A tryptophan on one of the target's helices marks this site, along with a nonpolar patch of valine, leucine and isoleucine and a neighbouring loop rich in acidic residues. The target is a DUF7878 domain-containing protein from Propionibacterium acidifaciens, and the sequence shown may be one domain of it.

Target sequence: MIVEFKFFDLSTTQIPERSEVGYLIGVEASLVISDHGLVILNEPTFPVLELAWSLGHWTASSPLHDFEFESLDYEEIGVVSIKSHNNKWVVSSCFNPTVSSAPYEREVIFTSIANFIGRLYHELKQTESDAATMLESAFKLL

Starting binder, a 71-residue minibinder: SKKEKFIRIVRGYKLPQISAFDPEAGRRLADLIGQLEAALGDPRRFAELADEAHRLIMEQMDEIRRARYNN

Predicted complex (target, then binder):
């Protein structure tokens, strides 16, 4: 995969309440976003369900605007950004402003996102099925 | 706590944007924030209020984004 959204050490122990917001702020993992080994973001406790949910809804938007992650867990906007550049898309992070992905066709970015959402869904369904159901609508939109 | 952080982020970063865009929605969100603080010890009530606040935030941020696009 050219751009990868990899996560490790998925944890559901910090879910404060069994609710949509509880899952969004409480499902965490170490997140590494990379492009052929170039690290764009590396965060040890990241709200990966919120990101996956937000990315899923973004891919369904029309017209497709620039994505800047607006988190319930971060003060910063754009910890993950996907912005258009001459009809191609660049992945970046405000935490690593001198680094960005190469520009890719939309379909490449959407495939990377689908792989991320699909893997997260699969792992969550084994341990927190209610949290996984939040990704079902986003998953279908891809 | 995760709940207290949620309230802080919503009050500090979502409420100002929404209030500047739609003062009525801002007043509704401010009221929800007050109710969230009061419900910190009531898990079911907090969950209901948090989901309501999140829906309001999502609706308003979509409107804000659309307004920026059209201008």
């Amino acid at each position: 995969m050219i751009v990868e959204f990899k996560f490790f050490d998925l944890s559901t122990t910090q879910i404060p309440e069994r609710s949509e917001v509880g899952y969004l702020i409480g499902v965490e993992a170490s997140l590494v976003i990379s492009d052929h080994g170039l690290v764009i973001l590396n965060e040890p406790t990241f709200p990966v369900l919120e990101l996956a949910w937000s990315l899923g809804h973004w891919t369904a938007s029309s017209p497709l605007h620039d994505f800047e992650f607006e988190s319930l867990d971060y003060e910063e906007i754009g910890v993950v950004s996907i912005k258009s550049h001459n009809n191609k898309w660049v992945v970046s992070s405000c935490f690593n402003p001198t680094v960005s992905s190469a520009p890719y066709e939309r379909e490449v970015i959407f495939t990377s996102i689908a792989n991320f959402i699909g893997r997260l869904y699969h792992e969550l369904k084994q341990t927190e099925s209610d949290a996984a159901t939040m990704l079902e609508s986003a998953f279908k939109l891809l | 706590s995760k709940k207290e952080k949620f309230i802080r982020i919503v009050r500090g970063y979502k409420l100002p944007q929404i209030s500047a865009f739609d003062p009525e929605a801002g007043r509704r969100l401010a009221d929800l924030i007050g109710q969230l603080e009061a419900a910190l010890g009531d898990p079911r009530r907090f969950a209901e209020l948090a989901d309501e606040a999140h829906r309001l935030i999502m609706e308003q941020m979509d409107e804000i984004r659309r307004a920026r696009y059209n201008n």

All structures and binding effects here are computed, and only experiments could confirm them. The binder meets the target with its first and third helices. Each mutant is compared with the parent sequence, meaning the best design up to that point.

M58W, in the third helix, leaves predicted binding about the same. The methionine rests against target W53, and the larger tryptophan keeps that contact while also reaching target H57. Binder Y69, however, loses touch with target P63. There seems to be room for a big ring here but no net reward, and M58 stays.

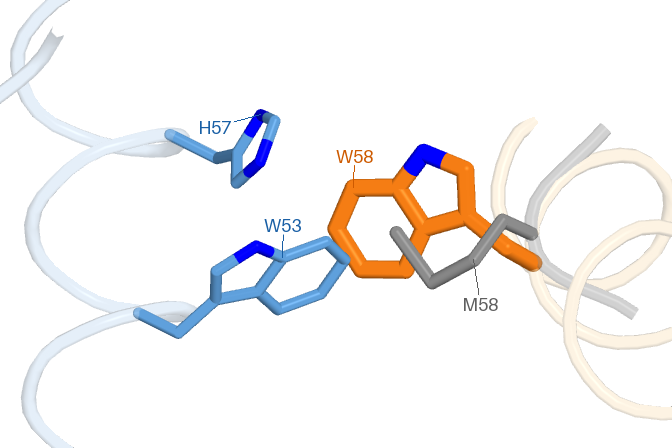
M58W beside target W53 and H57, with the old side chain in gray, the new one in orange and target residues in blue. Dashes in these pictures mark polar contacts in a single prediction; the discussion ignores those that don't recur across predictions.

H54Q with Y69F, both in the third helix, ranks lower. The histidine lies against target V21, W53 and L72, whereas glutamine misses W53, and F69 keeps target H65 but not P63. Salt bridges from binder K2 to target D73 and binder K14 to target E70 also go. Losing the ring beside W53 may matter, but the replacements cannot be judged separately. Neither is kept.

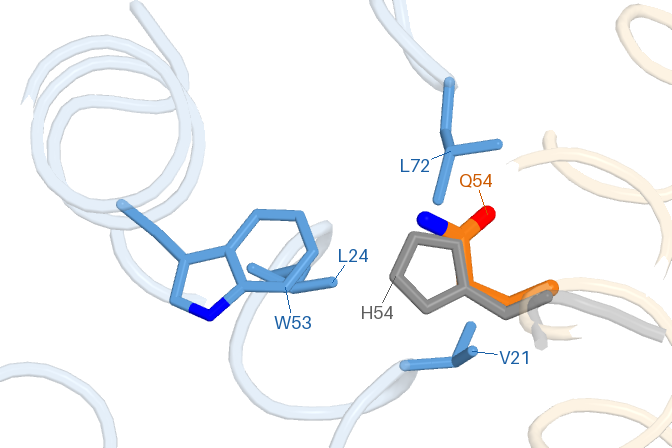
H54Q with target V21, L24, W53 and L72.

The third-helix pair A50V and M61K is predicted to bind more weakly. Valine touches target V21 just as alanine does. Lysine turns a glancing contact with target E70 into a salt bridge, while binder K3 loses its bridge to target E17. The branched valine may crowd V21, though this mutant does not isolate that effect, and the parent sequence stands.

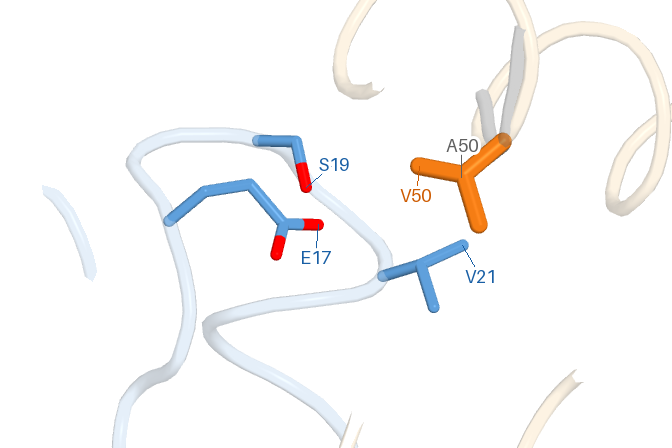
A50V near target E17, S19 and V21.

Q17R, in the first helix, gives a predicted gain. The glutamine has no lasting contact with the target, but the longer, positively charged arginine forms a salt bridge with target E70. Binder K14 gives up its own bridge to E70 and hydrogen bonds to the backbone of target S71 instead. The acidic loop plausibly welcomes the added charge, and R17 joins the parent sequence.

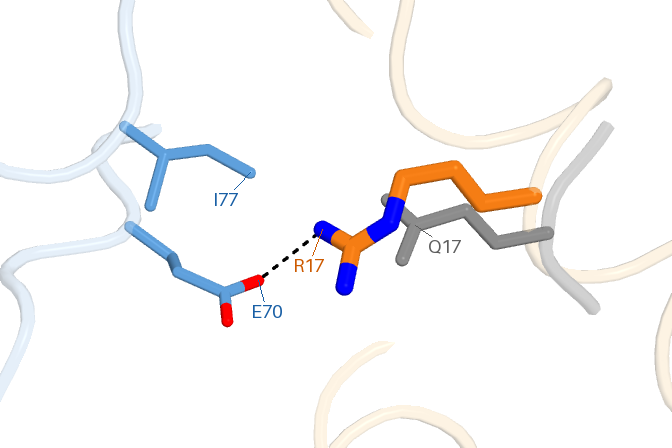
Q17R with target E70 and I77.

With I9Y in the first helix, predicted binding is much weaker. Isoleucine sits against target L72 and E75, while tyrosine shifts to S71 and L72. Binder Y13 loses its hydrogen bond to target E75, and binder K14 returns from the S71 backbone to E70. The rigid ring probably fits poorly against this loop and disturbs its neighbours. I9 is retained.

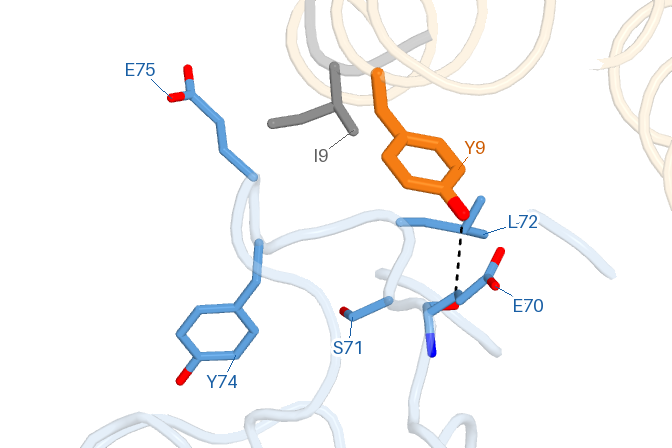
I9Y beside target E70, S71, L72, Y74 and E75.

Combining Y13R in the first helix with H54F in the third comes out behind in the prediction. Arginine trades the tyrosine's hydrogen bond to target E75 for bonds to the backbone of S71, Y74 and E75, and also touches target I77. Phenylalanine covers the same target residues as histidine: V21, L24, W53 and L72. Binder K5 and K14 lose their hydrogen bonds to the target backbone. These contacts do not show which replacement is responsible, and the pair is dropped.

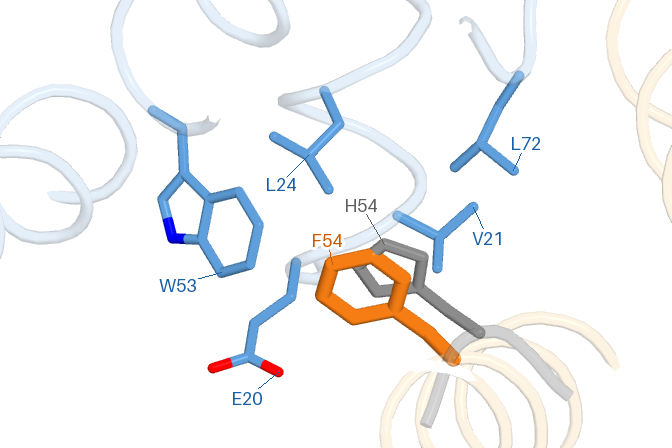
H54F among target E20, V21, L24, W53 and L72.

K3V, near the start of the first helix, makes no real difference to the ranking. Valine keeps the contact with target P16 but cannot form the lysine's salt bridge to target E17. That bridge therefore seems to contribute little. The parent sequence keeps K3.

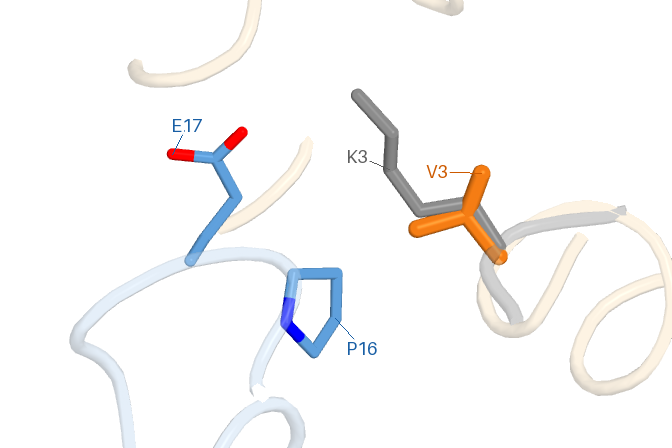
K3V next to target P16 and E17.

The first-helix mutant carrying K2Y and K14Y is predicted to bind more tightly. Y2 lays its ring against target P16 and I25, giving up the lysine's salt bridge to target E28 and its hydrogen bond to the I25 backbone. Y14 bonds to the backbone of target E70 in place of S71. Binder Y13 gains contacts with target E70 and I77, while binder K3 loses those with P16 and E17. Better coverage of nonpolar surface may explain the result, but the credit belongs to the pair, and both are carried forward.

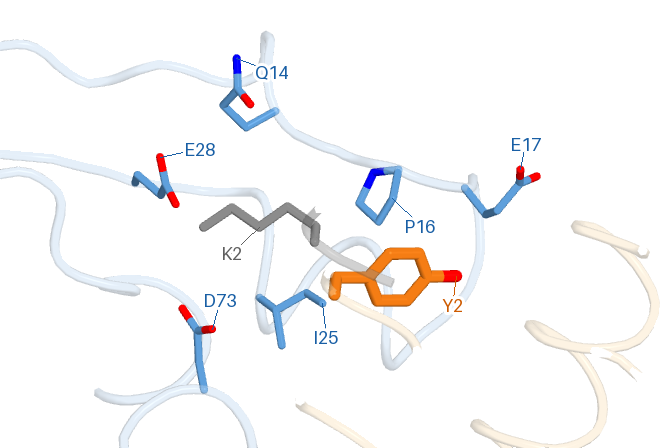
K2Y with target P16, I25, E28 and D73.

A50Q, in the third helix, brings a large predicted loss. Glutamine still touches target V21, but the surrounding nonpolar contacts suffer: binder F6 leaves target V21, I9 leaves L72, and H54 leaves L24. A side chain larger than alanine probably acts as a wedge here, which would also fit the earlier A50V mutant. A50 stays.

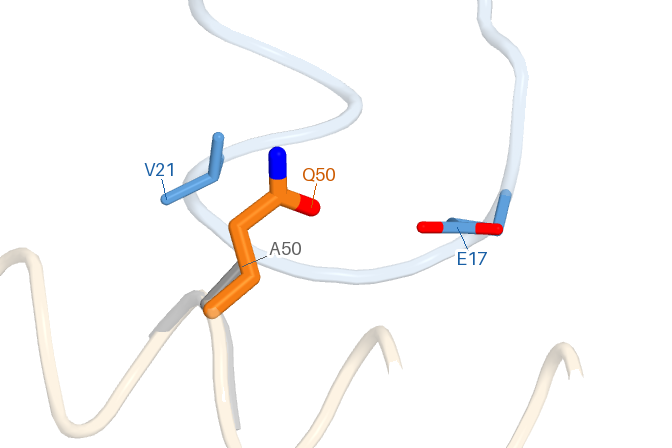
A50Q near target E17 and V21.

Y2F together with R8K, both in the first helix, ranks below the parent sequence. Phenylalanine covers target P16 and I25 as tyrosine does, and lysine preserves the arginine's salt bridge to target E75. The contacts offer no explanation for the drop, and neither replacement is adopted.

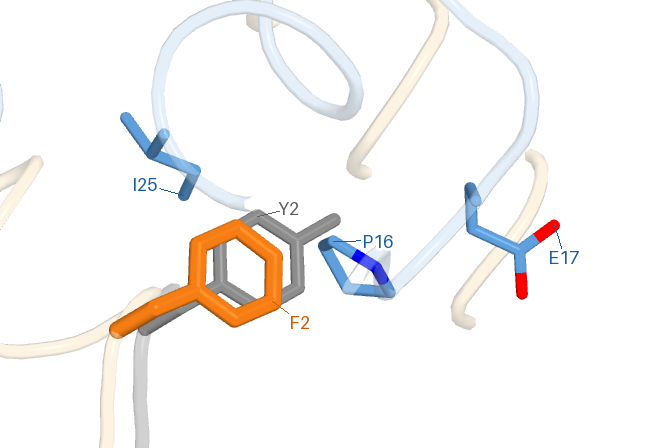
Y2F against target P16, E17 and I25.

Y2R in the first helix and R65H in the third come out level with the parent sequence. R2 loses target P16 but keeps I25, bonds to the backbone of target Q14 and forms a salt bridge with target E28. The new binder histidine still touches the target's own H65, and holds target E70 by a hydrogen bond instead of a salt bridge. Gains and losses may cancel, and the parent sequence is unchanged.

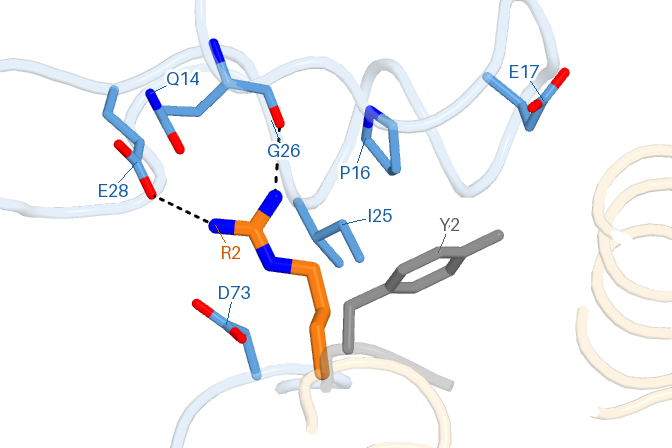
Y2R with target Q14, P16, I25 and E28.

For R44K, early in the third helix, predicted binding is essentially unchanged. Arginine only grazes target E17, and lysine makes no persistent contact. A swap that preserves charge at the rim of the interface would be expected to do little. R44 remains.

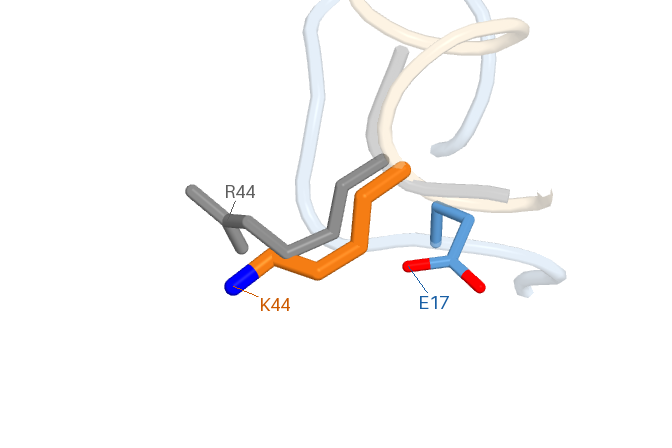
R44K near target E17.

K5E with Y14W, both in the first helix, ranks far lower. The prediction cannot place this mutant on the target reliably, so its contacts are unknown. In the parent sequence, K5 forms a salt bridge with target D73, and Y14 bonds to the backbone of target E70. Glutamate would put a negative charge beside D73, and tryptophan would remove the tyrosine hydroxyl while adding bulk. Either could be the cause, and both are discarded.

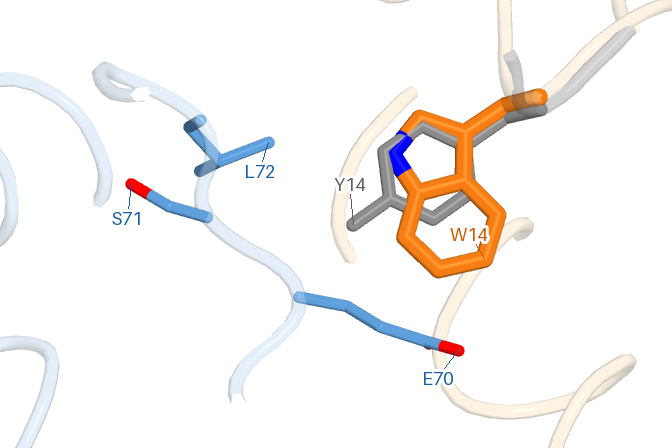
Y14W laid onto the parent sequence's pose, beside target E70, S71 and L72.

Predicted binding is weaker for R65Q with Y69F, near the end of the third helix. Glutamine stays against target H65 but loses the arginine's salt bridge to target E70, while phenylalanine touches target P63 just as tyrosine does. The lost link to E70 is a plausible cause, since the R65H mutant keeps a hydrogen bond there and holds its rank. Y69F is never tested alone, though, and may contribute. The pair is set aside.

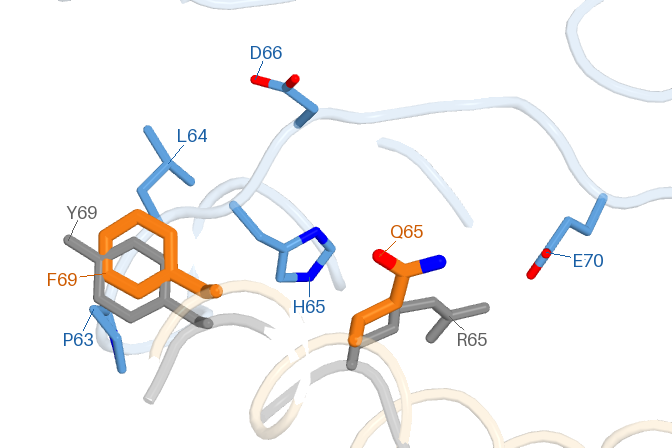
R65Q and Y69F with target P63, H65 and E70.

Y13R, this time alone, comes out ahead in the prediction. Arginine gives up the tyrosine's hydrogen bond to target E70, still lies against E70 and I77, and bonds to the backbone of target S71 and Y74. Binder Y14 now hydrogen bonds to E70 itself and R17 renews its salt bridge there, although binder H54 loses target L72. The guanidinium group likely suits the loop's backbone carbonyls and negative charge. The earlier loss with Y13R may thus reflect H54F or the different parent sequence. R13 is carried forward.

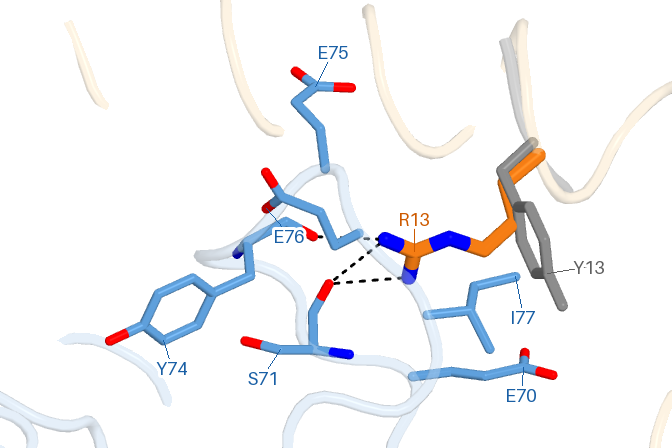
Y13R along target E70, S71, Y74 and I77.

R55F, in the third helix, ranks about level with the parent sequence. The arginine's salt bridge to target E20 disappears, and phenylalanine finds no stable partner, while binder I9 regains contact with target E75. The bridge appears dispensable, but the ring offers no advantage, so R55 stays.

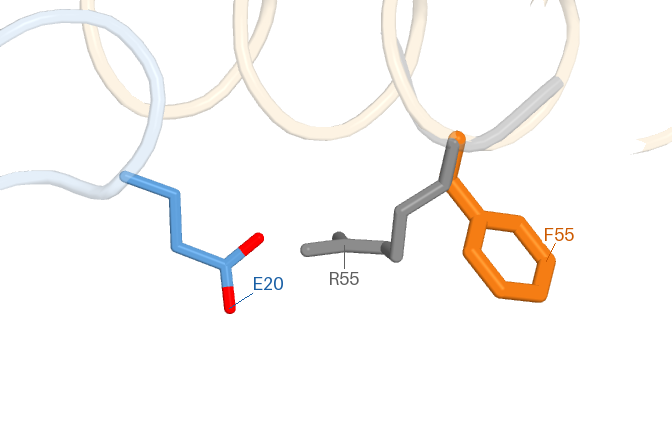
R55F near target E20.

The mutant with R13K in the first helix and A50E in the third is predicted to bind much more weakly. Lysine keeps the bonds to the backbone of target S71 and Y74 and the contact with I77, but loses E70. Glutamate puts a larger, charged group against target V21, not far from target E17 and E20. Binder Y2 also loses target I25, and P43 loses E17. A50E is the likelier cause given the result for A50Q, though R13K is not cleared. Neither is kept.

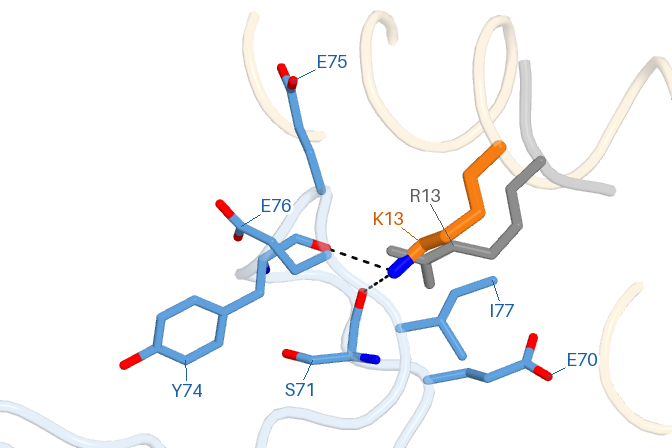
R13K with target E70, S71, Y74 and I77.

I9R in the first helix with R55Q in the third yields neither a predicted gain nor a loss. R9 exchanges nonpolar contact with target L72 for hydrogen bonds to the backbone of L72, D73 and Y74. Meanwhile binder K5 and R8 lose their salt bridges to target D73 and E75, and Q55 no longer holds target E20. A flexible arginine seems to adapt to the loop better than tyrosine, but perhaps displaces its basic neighbours. The parent sequence stands.

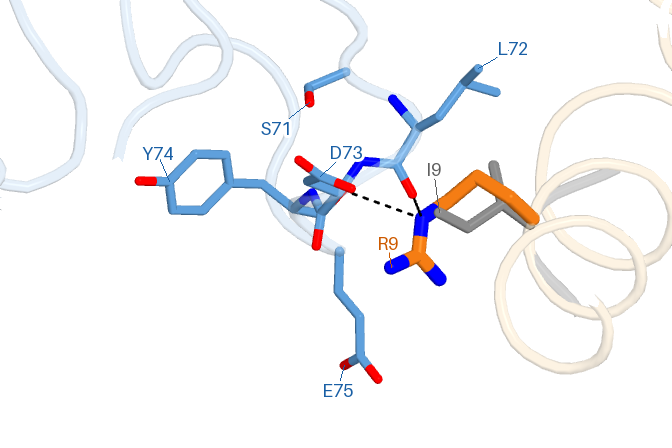
I9R beside target L72, D73, Y74 and E75.

D51T, in the third helix, ranks lower. Aspartate sits close to the like charge of target E20, yet it hydrogen bonds to the backbone of target E20 and V21. Threonine removes the charge conflict and still touches E20, but loses those bonds. They are probably worth more than the repulsion costs, and D51 is retained.

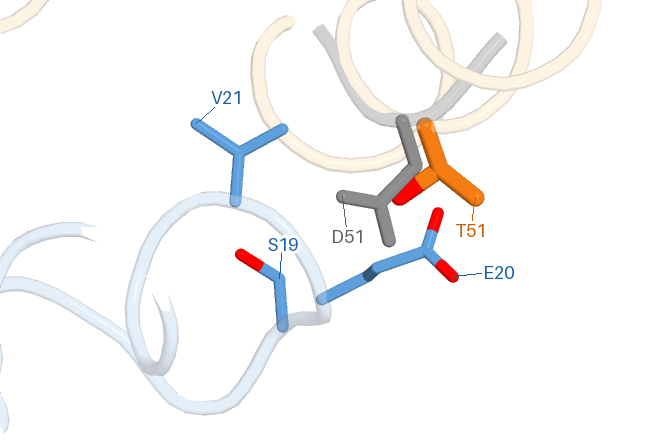
D51T with target S19, E20 and V21.

The best design overall carries K2Y, Y13R, K14Y and Q17R, all in the first helix. It ranks far higher than the starting binder, and its interface is predicted with confidence.

Final sequence: SYKEKFIRIVRGRYLPRISAFDPEAGRRLADLIGQLEAALGDPRRFAELADEAHRLIMEQMDEIRRARYNN

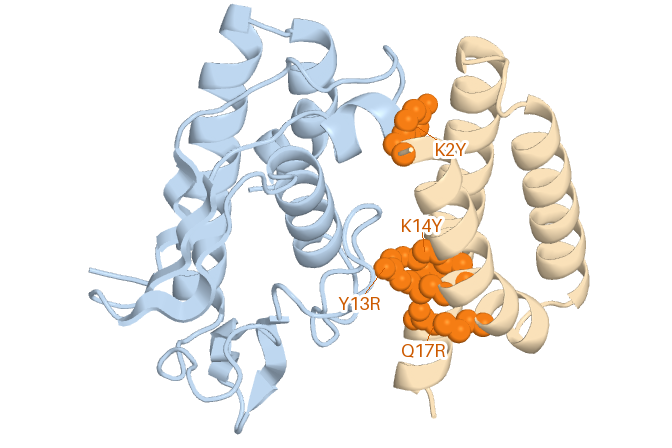
The final complex, with the target in pale blue, the binder in pale orange and the side chains that differ from the start as orange spheres.

For this target, the predictions favor a close nonpolar fit flanked by basic and hydrogen-bonding side chains. Binder F6, I9, H54 and M58 cover target V21, L24, W53 and L72, and Y2 covers P16 and I25. Position 50 does best as a small alanine against target V21, with D51 beside it bonding to the target backbone. Along the acidic loop, the favored arrangement has arginine at 13 for the backbone of target S71 and Y74, with Y14, R17 and R65 around target E70, and K5 and R8 facing D73 and E75. The support for Y2, K5, R8, Y14, H54 and R65 comes from paired replacements and is less certain. Positions 3, 44, 55 and 58 tolerate the replacements tried.

The predictions argue against a larger side chain at 50, a bulky ring at 9, removal of the aspartate at 51 and, more tentatively, a negative charge at 5.